Supplementary note: sequence changes at the interface between an antibody Fv and a DUF4258 domain-containing protein

The target was a DUF4258 domain-containing protein from Hyphomicrobiales, and the binder was an antibody Fv. The site posed a mixed chemical problem. Basic residues (Arg21, His22, Arg25, Arg54, Lys55, Arg83) lay among acidic ones (Asp16, Glu26, Glu56) and nonpolar ones (Ile18, Phe24, Ile86, Val88), so a binder had to pair charges correctly while also covering greasy surface. Structures and binding outcomes alike were computed; however plausible the effects, none was measured.

Binder residues carry the prefix HC (heavy chain) or LC (light chain); residues without a prefix belong to the target. Numbering is sequential along each chain.

Target sequence: MSNILRRVQTLVRSGDYIVSRHGFRELAADDIVAEEALGGIEAAFVVEEYLESRKEPSVLVLQYDRGGRPIHVMWGVPRNAGRPAILVTAYRPAPERWSNDFKRRLK

Starting binder sequence: VH: DVQLKQSGPGLVQPSQSLSITCTVSGFSLTDDDVHWVRQSPGKGLEWLGVIQKNGKKAYNAAFISRLTISKDNSKSQVFFKMNSLQANDTGIYYCGRESPSTGTDYWGQGTSVTVSS VL: DIQMTQTTSSLSASLGDRVTISCRASQDISNMLNWYQQKPDGTVKLLIYYAKYLYSGVPSRFSGSGSGTDYSLTISNLEQEDIATYFCQQMSLNSDTFGGGTKLEIK

Predicted structure:
Amino acid sequence: MSNILRRVQTLVRSGDYIVSRHGFRELAADDIVAEEALGGIEAAFVVEEYLESRKEPSVLVLQYDRGGRPIHVMWGVPRNAGRPAILVTAYRPAPERWSNDFKRRLK
Amino acid sequence: DVQLKQSGPGLVQPSQSLSITCTVSGFSLTDDDVHWVRQSPGKGLEWLGVIQKNGKKAYNAAFISRLTISKDNSKSQVFFKMNSLQANDTGIYYCGRESPSTGTDYWGQGTSVTVSS
Amino acid sequence: DIQMTQTTSSLSASLGDRVTISCRASQDISNMLNWYQQKPDGTVKLLIYYAKYLYSGVPSRFSGSGSGTDYSLTISNLEQEDIATYFCQQMSLNSDTFGGGTKLEIK
């Protein structure tokens, strides 16, 4: 139901995306295969939206890799141009910082 | 507004150390990486290194033995120190903010460094 | 290290012209390439990110294209303020490299 997630899904599906250099570093740091982060967007669950940021609008989503392990992926979309979708960061959510289902940030 | 303001010497003696402070505003050093680049008359632009938002560093292999980059997040300052300067280190030194989306999008005004013989 | 080559070091053109500045990478950099403008006073600005996306606030007469190892910056309808040196930069690895620059002059 998220408008920004729907936009990201459309852009990724059409190949109008980039993985930023920062995104590649974050993927490598947690041993996340870029293809799995890209492919999982269609079944992604919205965790948080950052629509009022001074930076570009973005959405944090929950996905699962091929082994069923959770991944958080942050996608941005330039406010004015509306393209490309930008994979800004990705990581494996820490159990001490997130709820058991990884959908809510703990205090 | 994002700004990077640089300080540091204009004239350095051979074999001395160069120290430049890059003071940032409009963004947090815990959110974005800061790069260092120099421009010399003979070589154009050279990337020197980066200090990442998480504090990790990477250096150009040609400079790793004499370059140290550090920061103080609470003071919004990034510190550049290069040892053993020689005449071919003369140039303009820049700091720049890497946006996670676009790469380096804002540059400091530059610090002109002359290494006299 | 990835070497970036701008074979044209200096280019003269007339106001209103369309000019193209080339940049070649020594290996595939997967569009992880930015274009920068350096004015005579030393001011540096981002023009194009990830080979083809126009940075916010940059005039639409600037455009980028290319893929793999071969990239181009095009300036249509050349204006006096476009007197500058133009650099490409690759960012596909943890270390960046820049092209040698192309100095653009108005005749």
């Amino acid at each position: 139901m998220s408008n920004i997630l729907r936009r990201v899904q459309t852009l990724v599906r059409s190949g109008d995306y980039i993985v930023s250099r920062h995104g590649f570093r974050e993927l490598a740091a947690d041993d996340i295969v870029a293809e799995e982060a890209l492919g999982g967007i269609e079944a992604a669950f919205v965790v948080e939206e950052y629509l009022e940021s001074r930076k570009e609008p973005s959405v944090l989503v929950l996905q699962y890799d091929r082994g069923g392990r959770p991944i958080h992926v942050m996608w941005g979309v330039p406010r004015n141009a509306g393209r490309p979708a930008i994979l800004v960061t990705a990581y494996r959510p820490a159990p001490e910082r997130w709820s058991n289902d990884f959908k809510r940030r703990l205090k | 507004d994002v700004q990077l303001k640089q300080s540091g010497p204009g004239l350095v003696q051979p074999s001395q150390s160069l120290s430049i402070t890059c003071t940032v505003s409009g963004f947090s050093l815990t959110d974005d990486d800061v790069h260092w680049v120099r421009q010399s008359p003979g070589k154009g632009l050279e990337w020197l290194g980066v200090i990442q938002k998480n504090g990790k560093k990477a250096y150009n292999a040609a400079f790793i033995s004499r370059l140290t980059i550090s920061k103080d997040n609470s003071k919004s300052q990034v510190f550049f120190k290069m040892n053993s300067l020689q005449a071919n280190d003369t140039g303009i030194y820049y700091c720049g903010r890497e946006s996670p989306s676009t790469g380096t999008d804002y540059w400091g005004q530059g610090t002109s460094v002359t290494v006299s013989s | 290290d990835i070497q970036m080559t701008q074979t044209t070091s200096s280019l003269s053109a007339s106001l209103g012209d369309r000019v193209t500045i080339s940049c070649r990478a020594s290996q595939d950099i997967s569009n992880m390439l930015n274009w920068y403008q350096q004015k005579p006073d030393g001011t540096v600005k981002l023009l194009i990110y990830y080979a083809k996306y126009l940075y916010s606030g940059v005039p639409s007469r600037f455009s980028g294209s290319g893929s793999g190892t071969d990239y181009s910056l095009t300036i249509s309808n050349l204006e006096q303020e476009d007197i500058a040196t133009y650099f490409c930069q690759q960012m596909s690895l943890n270390s960046d490299t820049f092209g040698g620059g192309t100095k653009l002059e108005i005749k």

In the starting model, HC Asp33 and HC Glu98 formed salt bridges with the arginines, as did LC Asp96, while LC Tyr50 and LC Tyr53 covered Ile18. This binder was the first reference. Each design below altered the reference current at that point.

The first design carried D32F in HC CDR1. HC Asp32 had made no steady contact with the target. With D32F, this binder was predicted to grip the target far worse, and the reference was retained. HC Phe32 also made no steady contact, but the HC Asp33 salt bridge with Arg25 disappeared, as did LC Tyr50 packing on Ser20. Replacing an acid with a bulky aromatic ring near basic residues probably disturbed the neighboring contacts.

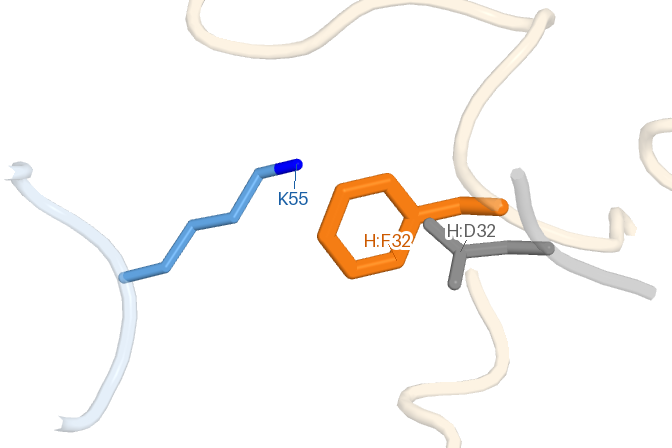
HC D32F near target Lys55, with the old side chain in gray, the new one in orange and the target residue in blue. In every panel, a dashed line is a polar contact in that particular model; the description keeps to bonds found in a majority of the models.

The next design combined Y50I and Y53K in LC CDR2. LC Tyr50 had packed on Ile18 and Ser20, and its side chain had hydrogen-bonded to the backbone of Arg21; LC Tyr53 had hydrogen-bonded to Asp16 and packed on Ile18 and Pro84. The double mutant was annotated as probably a far worse binder, and the reference stood. Its interface could not be modelled with confidence, so no new contacts can be described. Loss of two aromatic rings with polar hydroxyls is a likely cause, though the two effects were not separated.

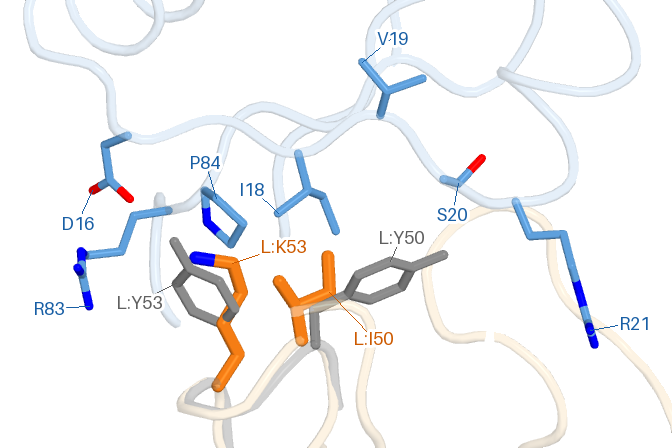
LC Y53K and LC Y50I, laid onto the earlier design's pose, near target Asp16, Ile18, Arg21 and Pro84.

P100L and S101G were then combined in HC CDR3. HC Pro100 had packed on His22 and made a backbone hydrogen bond to Ser20; HC Ser101 had packed on Ile86. The P100L/S101G variant bound the target worse, probably, and was not carried forward. HC Leu100 shifted to Glu56 and Ile86, HC Gly101 only grazed Ser20, and the HC Asp33 salt bridge was lost. The nonpolar leucine probably did not compensate for the missing polar contacts.

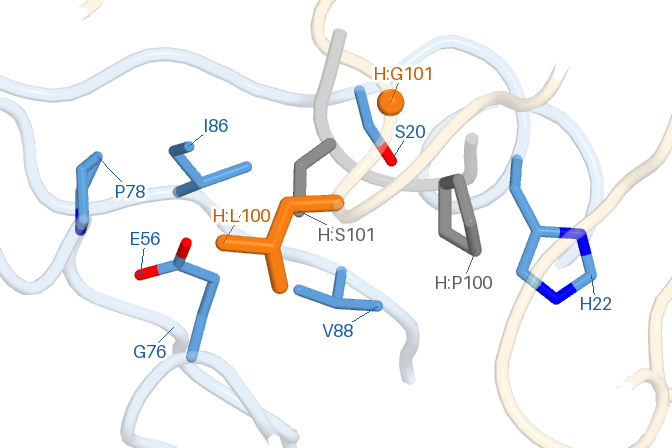
HC P100L and HC S101G near target Ser20, His22, Glu56, Ile86 and Val88.

H35D changed a CDR1 residue of HC that had made only slight contact with Arg21. The predicted outcome of H35D was a large loss of binding to the target, and the reference was kept. The model gave no reliable placement for HC Asp35. So slight a prior contact does not explain the size of the effect; the histidine may have mattered more to the binder's own packing.

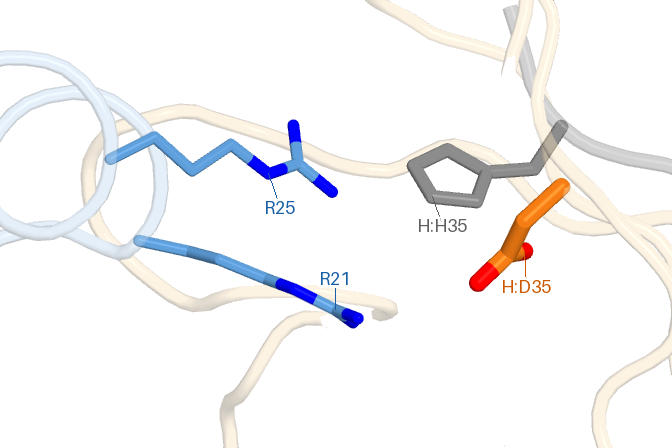
HC H35D near target Arg21 and Arg25.

D31T addressed the neighboring part of HC CDR1, where HC Asp31 had lightly touched Lys55. D31T was predicted to render the binder neither more nor less potent, and the reference did not change. HC Thr31 made no steady contact, which suggests that little had depended on the original one.

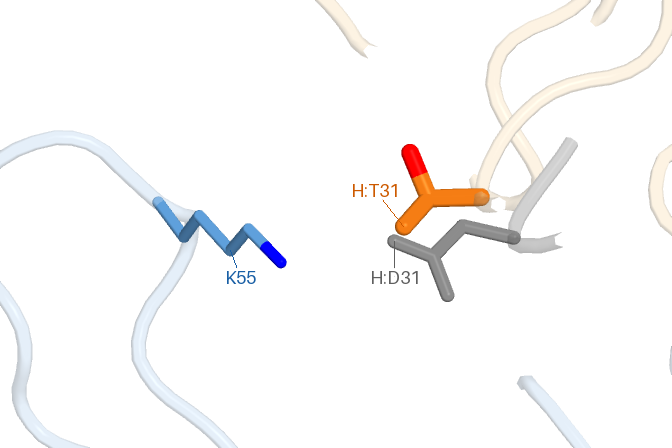
HC D31T near target Lys55.

K53Y in HC CDR2 was paired with N94D in LC CDR3. HC Lys53 had hydrogen-bonded to His22, and LC Asn94 had lightly touched Arg25. Scoring K53Y with N94D suggested better binding to the target, and the pair entered the reference. HC Tyr53 packed on His22 and hydrogen-bonded to Glu26, while LC Asp94 formed a salt bridge with Arg25. An aromatic ring against His22 and an acid against Arg25 are both plausible contributors, but their shares are unknown.

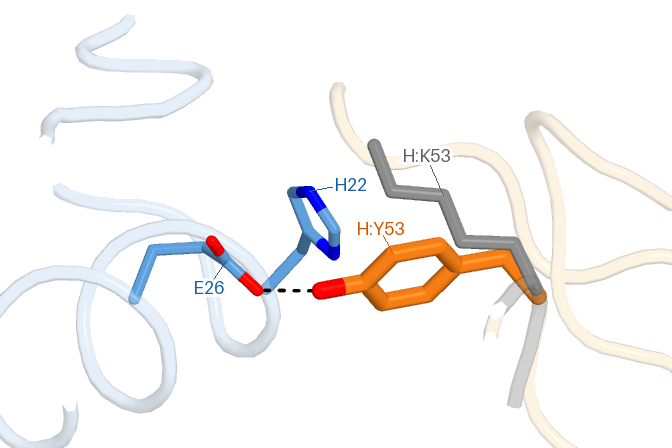
HC K53Y near target His22 and Glu26.

E98D shortened an acidic side chain in HC CDR3 that had formed a salt bridge with Arg21. With E98D, this binder was expected to grip the target worse, and the reference remained. HC Asp98 kept the salt bridge, but LC Leu93 lost its backbone hydrogen bond to Arg21 and LC Asp94 its salt bridge with Arg25. The shorter acid probably fitted less well with the surrounding contacts.

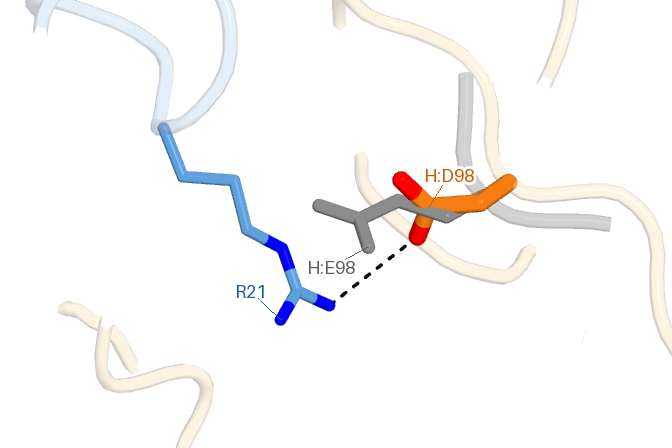
HC E98D near target Arg21.

D33M in HC CDR1 and D96N in LC CDR3 were combined next. HC Asp33 had formed a salt bridge with Arg25, and LC Asp96 one with Arg21. The double mutant was annotated as probably a much worse binder, and was dropped. Neither new residue could be placed reliably. Removing two negative charges opposite two arginines is the likely reason, without showing which loss cost more.

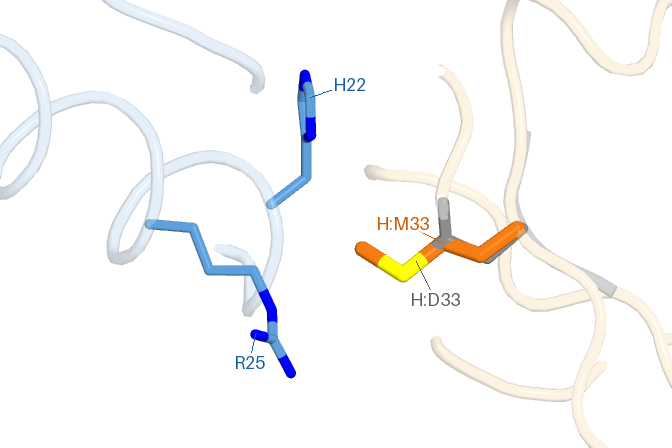
HC D33M near target His22 and Arg25.

H35S and Y53F were combined in HC. HC His35 had grazed Arg21; HC Tyr53, in CDR2, had packed on His22 and hydrogen-bonded to Glu26. The H35S/Y53F variant bound the target far worse, probably, leaving the reference in place. Neither new residue held a steady contact. HC Glu98 now packed on Arg21 and LC Ser92 on Phe24, but the salt bridge from HC Asp33 to Arg25 was gone. Loss of the tyrosine hydroxyl may have contributed, although H35S confounds this reading.

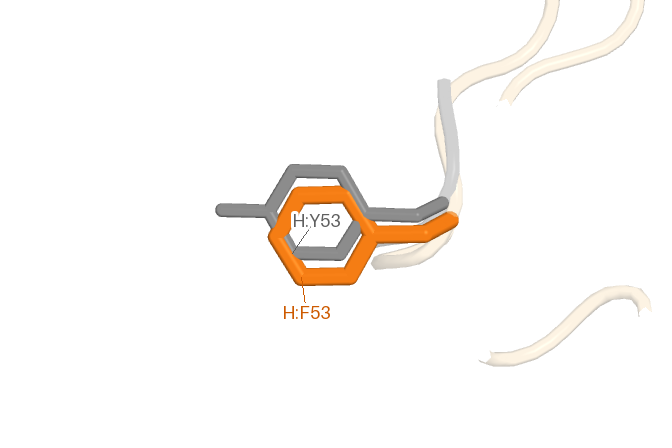
HC Y53F, with the old binder laid onto the new pose and no target residue close enough to be drawn.

E98S and P100T were combined in HC CDR3. HC Glu98 had formed a salt bridge with Arg21; HC Pro100 had packed on His22 and Val88 and made its backbone hydrogen bond to Ser20. The predicted outcome of E98S with P100T was a large loss of binding to the target, and the reference persisted. HC Ser98 made no steady contact, while HC Thr100 kept Ser20 and His22 but not Val88. HC Tyr53 gained a hydrogen bond to His22, yet the HC Asp33 salt bridge was lost. The missing charge at HC 98 was probably important, though P100T was not tested apart from it.

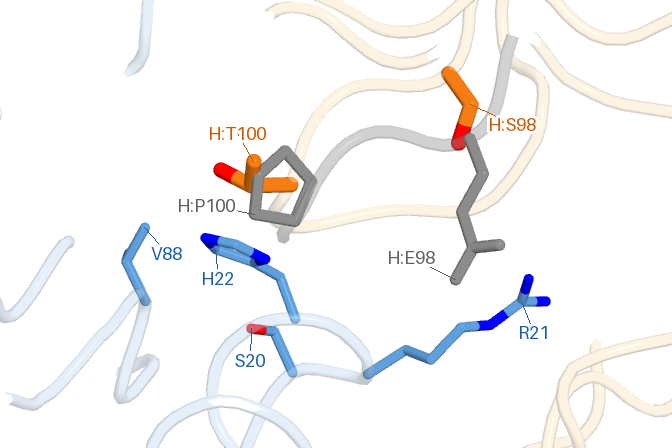
HC P100T and HC E98S near target Ser20, Arg21, His22 and Val88.

Q52L and A58L were introduced together in HC CDR2. HC Gln52 had lightly touched Arg25, and HC Ala58 had made no steady contact. The pair was predicted to render the binder more potent, and both mutations were carried forward. HC Leu52 packed on Arg25, and HC Leu58 touched it lightly. Added nonpolar surface beside Arg25 may have helped, with the larger contact at HC 52.

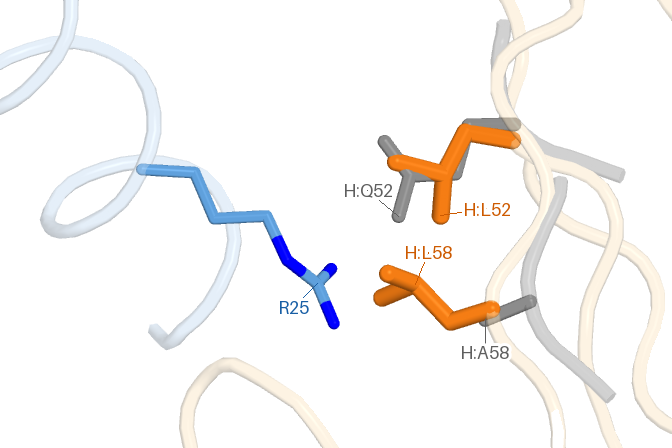
HC Q52L and HC A58L near target Arg25.

Y53R altered LC CDR2, where LC Tyr53 had hydrogen-bonded to Asp16 and packed on Ile18 and Pro84. Scoring Y53R suggested far poorer binding to the target, and the reference was unaltered. LC Arg53 preserved the packing and formed a salt bridge with Asp16, but its positive charge lay close to Arg83. Contacts were also lost at HC Asp31, HC Tyr53 and HC Pro100. Repulsion from Arg83 probably outweighed the attraction to Asp16.

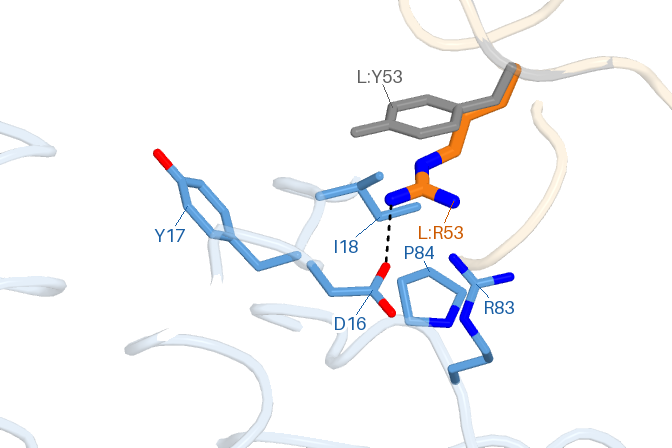
LC Y53R, with the old binder laid onto the new pose, near target Asp16, Ile18, Arg83 and Pro84.

Y50L in LC CDR2 was joined by L93G in LC CDR3. LC Tyr50 had packed on Ile18 and Ser20 and hydrogen-bonded to the Arg21 backbone; LC Leu93 had made a backbone hydrogen bond to Arg25. With Y50L and L93G, this binder was predicted to grip the target much worse, and the reference held. Neither replacement had a dependable pose. Leucine cannot replace the hydrogen bond of the tyrosine side chain, but the contribution of L93G is unresolved.

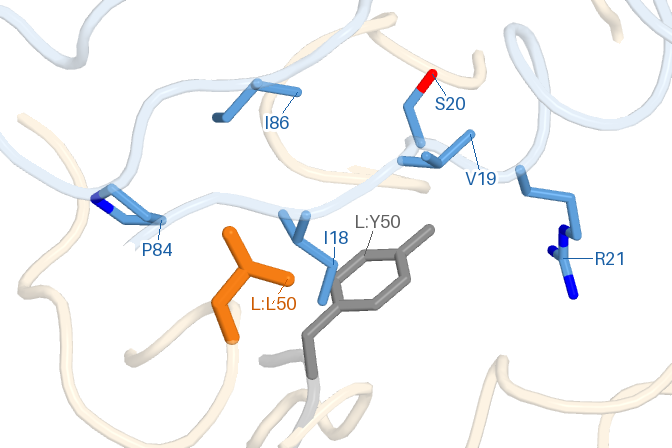
LC Y50L near target Ile18, Ser20, Arg21 and Ile86.

P100I in HC CDR3 was combined with Y50R in LC CDR2. HC Pro100 had contacted Ser20 and His22, and LC Tyr50 had contacted Ile18, Ser20 and Arg21, as before. The double mutant was annotated as probably a worse binder, and was set aside. HC Ile100 packed on Val88 but lost both earlier contacts; LC Arg50 packed on Ile18 and hydrogen-bonded to the Val19 backbone. A positive charge in so basic a region was probably unfavorable, but P100I may share the cost.

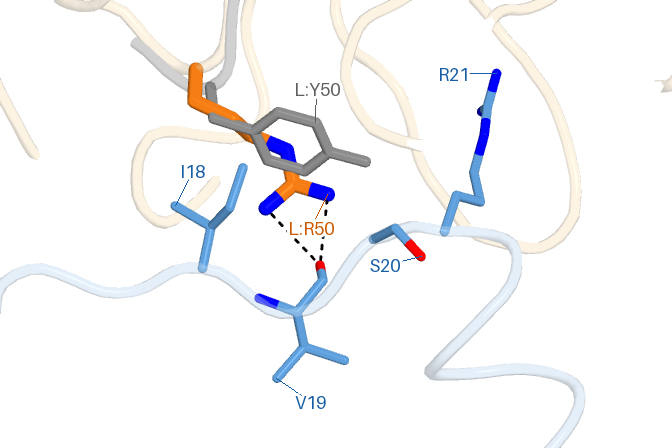
LC Y50R near target Ile18, Val19, Ser20 and Arg21.

P100R tested HC CDR3 alone, again starting from HC Pro100 with its contacts to Ser20 and His22. The P100R variant bound the target better, probably, and became the reference. HC Arg100 kept the backbone hydrogen bond to Ser20 and the packing on His22, and also packed on Val88. Its longer side chain probably covered more of the target without giving up the existing contacts.

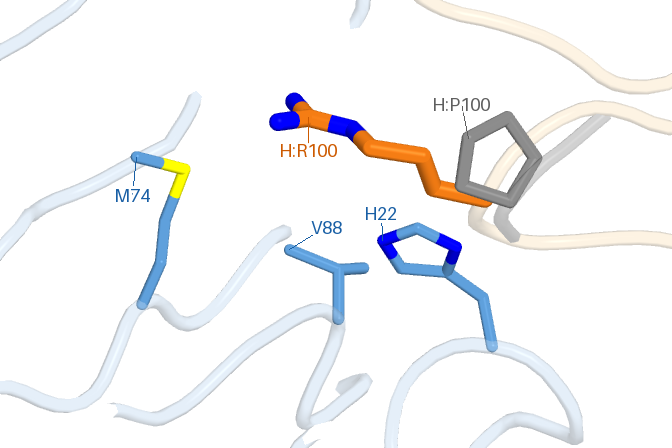
HC P100R near target His22, Met74 and Val88.

S99D altered the adjacent HC CDR3 residue, which had made no steady contact. The predicted outcome of S99D was a gain in binding to the target, and the mutation was accepted. HC Asp99 itself lay near the like-charged Glu56. Elsewhere, HC Asp32 replaced HC Asp31 as the salt-bridge partner of Lys55, and HC Gly26 made a backbone hydrogen bond to Arg54, while HC Asp1 lost its salt bridge there. These mixed changes do not clearly explain the gain.

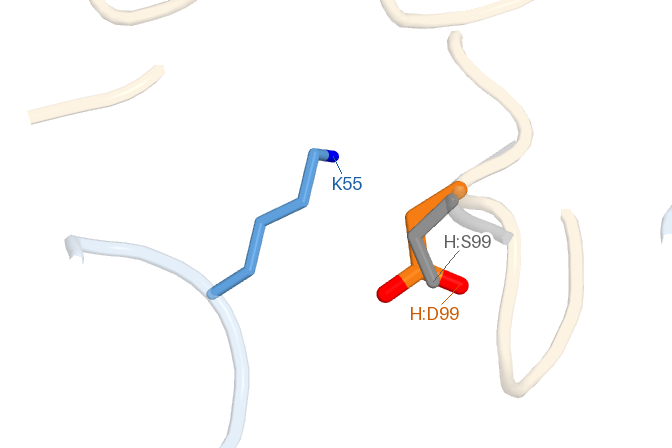
HC S99D near target Lys55.

The overall best binder was therefore the S99D design, which also carried Q52L, K53Y, A58L and P100R in HC and N94D in LC. It was predicted to bind far better than the starting binder.

Best binder sequence: VH: DVQLKQSGPGLVQPSQSLSITCTVSGFSLTDDDVHWVRQSPGKGLEWLGVILYNGKKLYNAAFISRLTISKDNSKSQVFFKMNSLQANDTGIYYCGREDRSTGTDYWGQGTSVTVSS VL: DIQMTQTTSSLSASLGDRVTISCRASQDISNMLNWYQQKPDGTVKLLIYYAKYLYSGVPSRFSGSGSGTDYSLTISNLEQEDIATYFCQQMSLDSDTFGGGTKLEIK

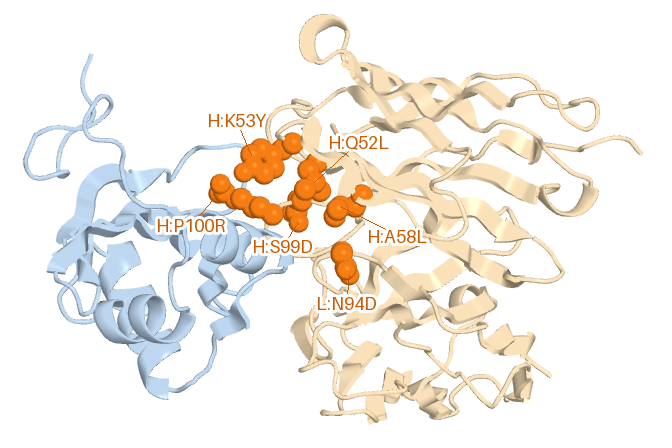
The whole complex, with the target in pale blue, the binder in pale orange and the side chains that differ from the start as orange spheres.

Taken together, the predictions favored a binder that set acids against the arginines of this target and kept tyrosines over its nonpolar edge. HC Asp33 opposite Arg25 and HC Glu98 opposite Arg21 appeared central; even aspartate at HC 98 was predicted to be worse. LC Asp96 probably served the same purpose, although it was tested only alongside HC Asp33. LC Tyr50 and LC Tyr53 each combined packing with a hydrogen bond. No replacement tried at either was favored, and a basic residue at LC 53 looked especially unsuitable near Arg83.

In HC CDR2, tyrosine at HC 53 and leucines at HC 52 and HC 58 were favored, but only as parts of paired changes. N94D also arrived in a pair, and LC Asp94 had no listed contact in the best model, so its value remains uncertain. At HC 100, arginine was favored on its own, and in the best model it also formed a salt bridge with Glu56; leucine, threonine and isoleucine appeared only in unfavorable pairs. Aspartate at HC 99 was favored for reasons the contacts leave open. HC Asp32 and HC His35 seemed best retained despite their weak initial contacts, whereas HC 31 tolerated threonine in the starting binder. The predictions advised against removing acids that face Arg21 or Arg25, adding positive charge near Arg83, and trading the light-chain tyrosines for aliphatic residues.